User: What is the target, and where is the binder meant to sit?
Target: MRVESTADRQFGTNSYLVEDEDTRDAVIIDANLEPELIIDLVRKRGARVRAIVLTHTDVDHVAGLPGLLRELGPLPVAVHDAEREVLTESKPLRRQFPVQLPPIDTVDSLGREATFRAGSLQFEVLHTPGHSPGGVSLKIGNHIFTGDALFAGSIGRSDFHNSDAEALLEGIRSRLLPLPDETIVHSGHGPDTTIGRERKTNPFLT
Starting binder: DVLKRYFLKFDLIDVYSDFDDGYINEDEAREILKEIAKKYNISAKELKKIFKELYKGFDSESYDILVDILDELEEEEEQ

The predicted pose of the binder on its target:
């Protein structure tokens, strides 16, 4: 399995290309403001993108959806039910920012089942709300994609009207910190880390 | 620091959104912008530059008012 990331210049939001190297089946996780970066990567690798999966729907994680869908064709887009309306009704999760996100007719649900499958890729879906009501972390092998729940040396903000600081800490402690030390954390912003490192050194968790 | 810039930019988007929605007035927006500059240890000039880049090409009365506030804060720092 191969994991590659791109980050946009505006917010440093990570978009991930997760590829099964045997089948070339791939998933894009989050859609940052510069979708051309991950489109170029898809094309260079000959990846067979089967879905776009969103950890949550803050503007910097969904802004690239129109570009991805235009260039890669119609694709399933999956998000937790608590945040579906951001996509189906073009209702911003919060914040006003100059990004146009047209309604997406069909959005698949994350978190109703324990797993999400796209071609040969299968993720365990962990509900890690608190930064947003529908925040999820996606686990495959020894990799966890945490969106804006857990960062290298930090955690997500939880001071918005639809945030919950206690839920965020509980989700991290009950669902992420029990994972093996070697579990690679791919967050929404910043560098990779491991569960073991964050358990020992993250100032918000220690 | 990527995370610090991320948090600062969203603090600015929050000020814009709260002001444009009428949840805060100009005096409240001014005080919050001063608090943001202090929180991230940056000048009003730097804060204005970042705010203008975030909303580049955005045409709104709220944008113009917030830029005017940032101009005033920059002038106060230069005195």
């Amino acid at each position: 399995m191969r994991v590659e990331s791109t980050a946009d210049r505006q917010f440093g939001t990570n978009s991930y290309l997760v590829e099964d190297e045997d089948t070339r089946d791939a998933v894009i996780i989050d859609a940052n403001l510069e979708p051309e970066l991950i489109i170029d990567l898809v094309r260079k690798r000959g990846a067979r993108v089967r879905a776009i999966v969103l950890t949550h729907t803050d503007v910097d994680h969904v802004a690239g959806l129109p570009g991805l869908l235009r260039e890669l064709g119609p694709l399933p887009v999956a998000v937790h039910d608590a945040e579906r309306e951001v996509l189906t009704e073009s209702k911003p999760l919060r914040r006003q920012f100059p990004v146009q996100l047209p309604p997406i007719d069909t959005v698949d649900s994350l978190g109703r089942e324990a797993t999400f499958r796209a071609g040969s890729l299968q993720f365990e879906v962990l509900h890690t709300p608190g930064h947003s009501p529908g925040g999820v972390s996606l686990k495959i092998g020894n990799h966890i994609f945490t969106g804006d729940a857990l960062f290298a040396g930090s955690i997500g903000r939880s001071d918005f009207h639809n945030s919950d600081a206690e839920a965020l800490l509980e989700g991290i402690r009950s669902r992420l910190l029990p994972l093996p030390d070697e579990t690679i954390v791919h967050s929404g912003h910043g560098p990779d880390t491991t569960i073991g490192r964050e358990r020992k050194t993250n100032p918000f968790l220690t | 620091d990527v995370l610090k810039r991320y948090f600062l930019k969203f603090d600015l988007i929050d000020v814009y959104s709260d002001f444009d929605d009428g949840y805060i007035n100009e005096d409240e927006a001014r005080e919050i912008l001063k608090e943001i500059a202090k929180k991230y240890n940056i000048s009003a000039k730097e804060l204005k530059k970042i705010f203008k880049e975030l909303y580049k090409g955005f045409d709104s009365e709220s944008y113009d008012i917030l830029v005017d506030i940032l101009d005033e804060l920059e002038e106060e720092e230069e005195q």

Model: The target is a metallo-beta-lactamase domain-containing protein. The site is mostly loops, with aromatic residues such as F11, F97, F151 and H189 among polar ones such as Q10, R95, Q96, D148 and R157. The 79-residue minibinder meets it mainly through helix 1, with help from helix 3. All structures and binding effects here are computed estimates, untested by experiment.

User: The starting binder is the first incumbent, the design each trial builds on and is compared with. Sort L3I into one of three bins: stronger binder, weaker binder, or no change.

Model: No change is predicted, so the incumbent stays. Leucine and isoleucine at this helix 1 position both rest against target F151 and H189. The patch seems to accept either branching pattern.

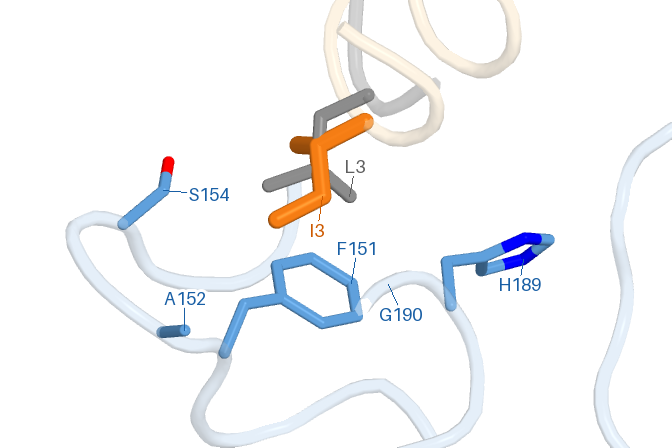
L3I near target F151 and H189, with the old side chain gray, the new one orange and target residues blue. These views use one predicted model apiece and draw its polar contacts as dashes; the text follows the consensus of the predictions, so the two can differ.

User: Does F10M weaken the interaction between binder and target?

Model: No, the modelled interaction tightens greatly, and F10M becomes the incumbent. In helix 1, binder F10 lies against target F11, D60 and R95, whereas methionine only grazes target R157 and F160. Binder D14 also loses its salt bridge to target R157, so the contacts do not explain the gain. Possibly a flexible chain suits this partly charged spot better than a bulky ring.

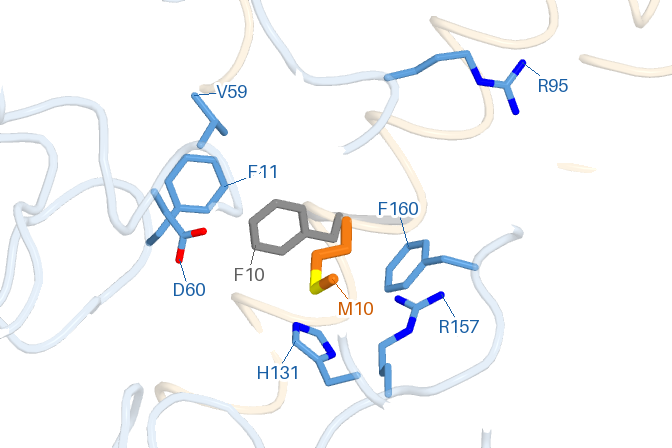
F10M with target F11, D60, R95, R157 and F160.

User: Is Y6G predicted to improve on the incumbent?

Model: No, it is a large step backward. Binder Y6, in helix 1, packs against target F11 and H189 and hydrogen-bonds to D148. With glycine, the binder has no reliable predicted placement. Losing the whole side chain probably removes an anchor, and glycine may also loosen the helix.

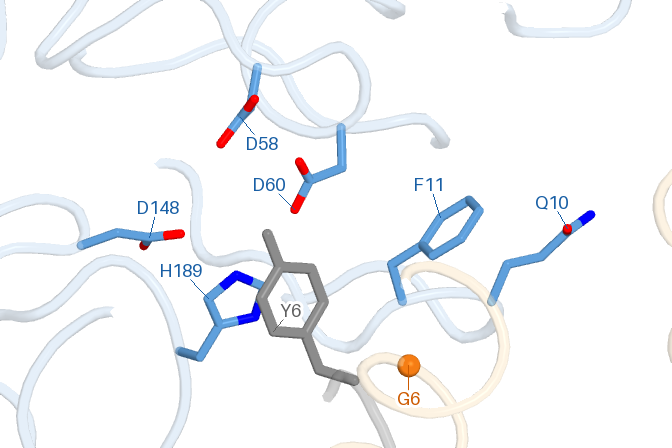
Y6G with target F11, D148 and H189.

User: Where does D11T fall: stronger, weaker or unchanged?

Model: Weaker, by prediction. Binder D11, in helix 1, forms a salt bridge with target R157, though it also lies near the like-charged target D159. Neutral threonine hardly reaches R157, and binder F7 loses its backbone hydrogen bond to that arginine. Binder D14 regains its own bridge to R157, which apparently does not compensate.

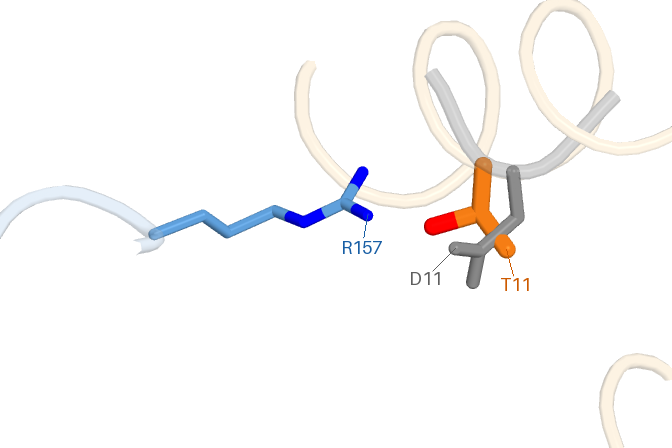
D11T beside target R157.

User: Does Y6F weaken the interaction?

Model: Yes, it is predicted to, though less than glycine does. Phenylalanine keeps the ring contacts with target F11 and H189 but lacks the hydroxyl that bonds to D148. A few contacts shift elsewhere too, but the comparison suggests that the ring seats the binder and the hydroxyl adds to its hold.

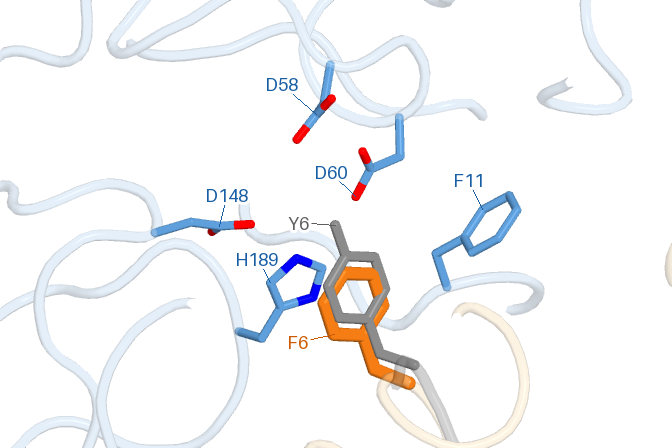
Y6F with target F11, D148 and H189.

User: Is D18Y an improvement on the incumbent?

Model: No, a predicted step backward. Binder D18, further along helix 1, makes a salt bridge with target R95, while tyrosine finds no lasting partner. Binder Y16 and D20 pick up contacts with target Q96, but these seem a poor exchange for the charge pair.

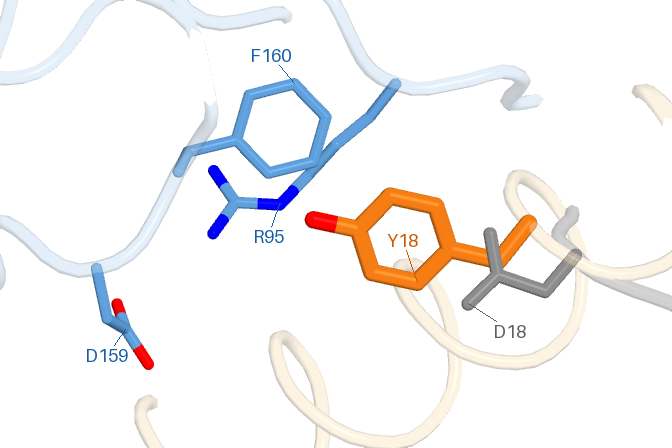
D18Y near target R95, D159 and F160.

User: Which bin does E53D belong in: stronger, weaker or no change?

Model: No predicted change, and the incumbent stays. Binder E53, in helix 3, hydrogen-bonds through its backbone to target Q10, while aspartate only brushes that residue. The charge is preserved, and this contact appears to matter little.

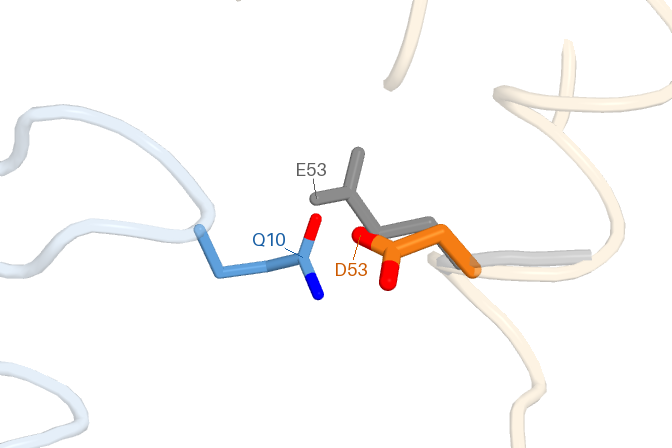
E53D beside target Q10.

User: Does I13K loosen the binder's hold?

Model: Yes, the predicted interaction weakens sharply. Binder I13, in helix 1, nestles against target F11, Q96 and F97, and lysine keeps only the F11 contact. A charged side chain is probably ill suited to the space between two phenylalanines, especially with the positive target R95 nearby.

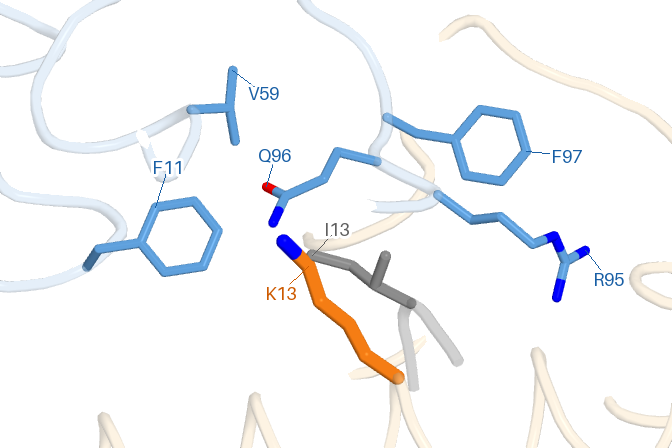
I13K with target F11, R95, Q96 and F97.

User: Does Y55T improve on the incumbent?

Model: No, the prediction is a step backward. From helix 3, binder Y55 lies against target F97 and P98, both good partners for an aromatic ring. Threonine makes no steady contact with the target, most likely because it is too short to reach this loop.

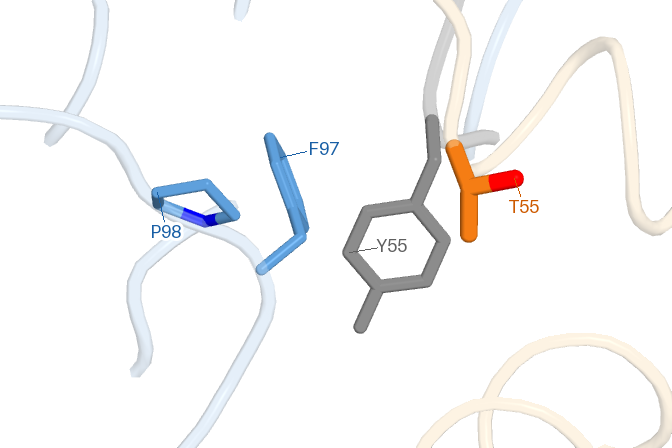
Y55T with target F97 and P98.

User: Sort K9H: stronger binder, weaker binder, or no change?

Model: A much weaker binder, as modelled. Binder K9, in helix 1, hydrogen-bonds to both the backbone and the side chain of target Q10 and packs against F11. Histidine still touches both residues but keeps only the bond to the backbone, and binder Y6 loses contact with target F11. Lysine's reach and its several hydrogen donors may be what let it hold Q10 in two places.

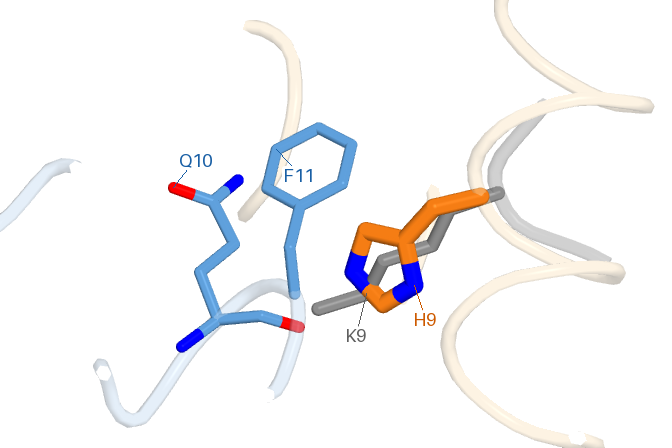
K9H with target Q10 and F11.

User: Does D21E weaken the interaction?

Model: No, the predicted interaction is essentially unaffected, so D21 stays. At this helix 1 position, aspartate forms a salt bridge with target R95, while the longer glutamate hydrogen-bonds to Q96 instead. One polar contact seems to stand in for the other.

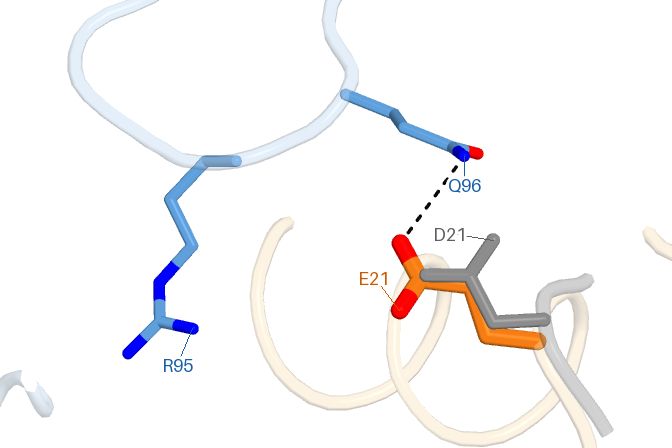
D21E with target R95 and Q96.

User: Is Y6I predicted to be an improvement?

Model: No, a large step backward. The contacts of binder Y6 with target F11, H189 and D148 give way to a model with no dependable placement, as with glycine. Hydrophobicity alone does not appear to suffice. Of the three replacements, only phenylalanine keeps a defined pose, which points to a need for a flat aromatic ring.

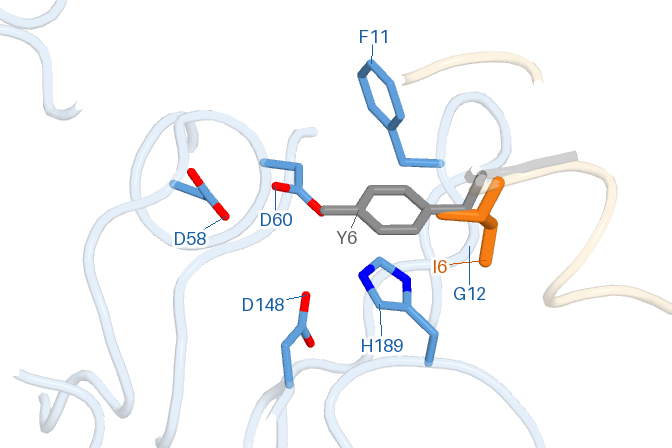
Y6I with target F11, D148 and H189.

User: Is S17L stronger, weaker or unchanged?

Model: Stronger, by prediction, so S17L joins F10M in the incumbent. Binder S17, in helix 1, touches only target R95. Leucine packs against both R95 and Q96, and its backbone hydrogen-bonds to R95. It plausibly covers the nonpolar stretches of these long side chains, and it also favors a helix. Around target R157, binder D14 regains its salt bridge while F7 loses its backbone bond. That swap also occurs in several weaker variants, so it is unlikely to explain the gain.

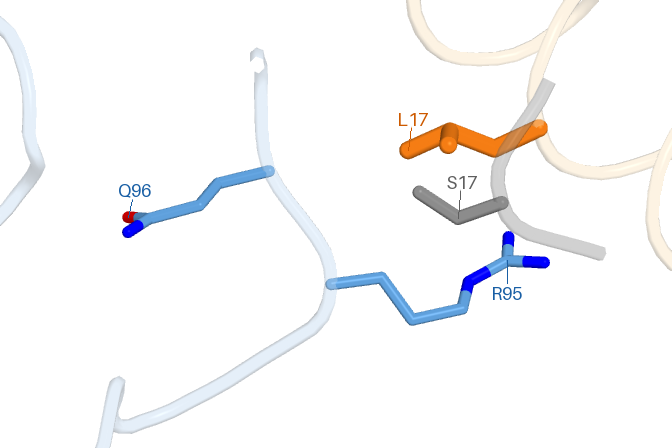
S17L with target R95 and Q96.

User: Does L17T weaken the interaction?

Model: Yes, the modelled interaction becomes far weaker. Threonine hydrogen-bonds to the backbone of target Q96 but gives up leucine's packing on R95 and Q96 and its bond to R95. Target R95 also loses its salt bridge with binder D18 and pairs with D14 instead. With both serine and threonine trailing leucine, the position seems to prefer a larger nonpolar side chain to a small hydroxyl-bearing one.

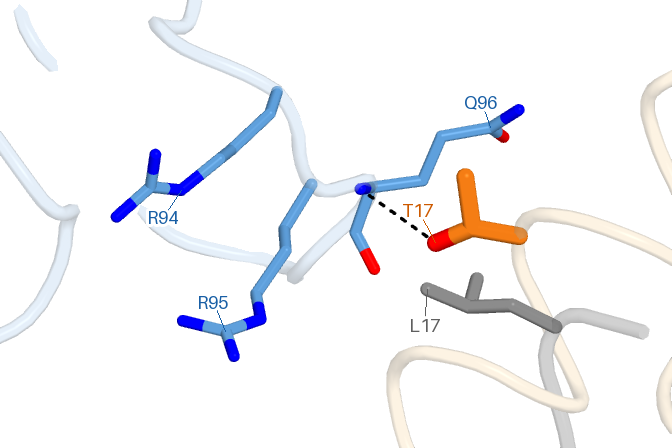
L17T with target R95 and Q96.

User: With L17 in place, is D11T an improvement on the incumbent?

Model: No, the two are predicted to be roughly equal, and D11 stays. In this background, binder D11 makes only a glancing contact with target R157, as does threonine, and the one loss is binder M10's packing on R157. The same mutation probably hurts in the earlier design because there it breaks a salt bridge. Here binder D14 supplies that bridge.

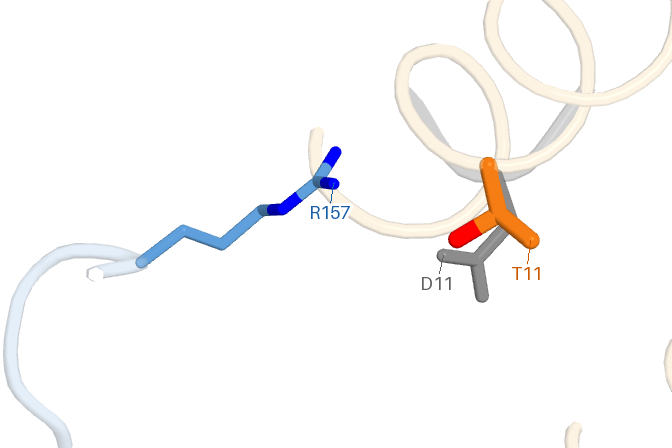
D11T in the L17 background, beside target R157.

User: Which design comes out best overall?

Model: The binder carrying F10M+S17L, which is predicted to bind far better than the starting one and has a confidently modelled interface.
Final binder: DVLKRYFLKMDLIDVYLDFDDGYINEDEAREILKEIAKKYNISAKELKKIFKELYKGFDSESYDILVDILDELEEEEEQ

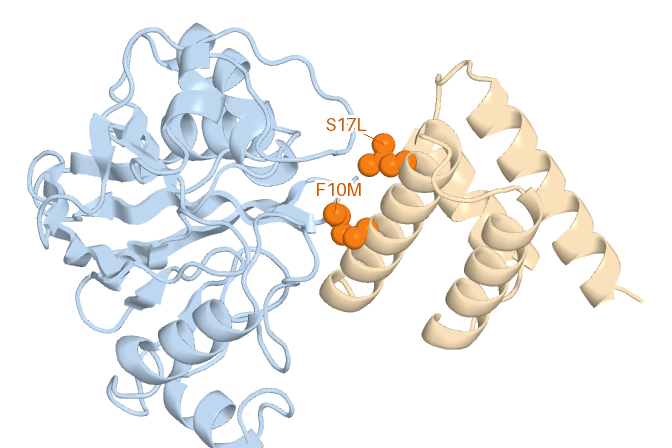
The final complex, with the target pale blue, the binder pale orange and the side chains changed by F10M+S17L as orange spheres.

User: What does this target want from a binder?

Model: The predictions favor a helix that lays nonpolar side chains across the target's loops, with polar partners alongside. At binder position 6 they favor tyrosine against target H189. Its ring seems essential and its hydroxyl useful, although the final model does not show the bond to D148. They also favor lysine at 9 for target Q10, isoleucine at 13 between target F11 and F97, and tyrosine at 55 against F97. Methionine is preferred to phenylalanine at 10, for unclear reasons, and leucine suits 17, over target R95 and Q96.

Acidic binder residues face the target's arginines, with D18 pairing with R95 and D14 with R157. D11 appears to matter only when it holds the R157 bridge itself. Conservative swaps are tolerated at binder positions 3, 21 and 53.

The models argue against losing the ring at 6 or 55, placing histidine at 9 or a positive charge at 13, using a small polar residue at 17, and trading the acid at 18 for an aromatic ring.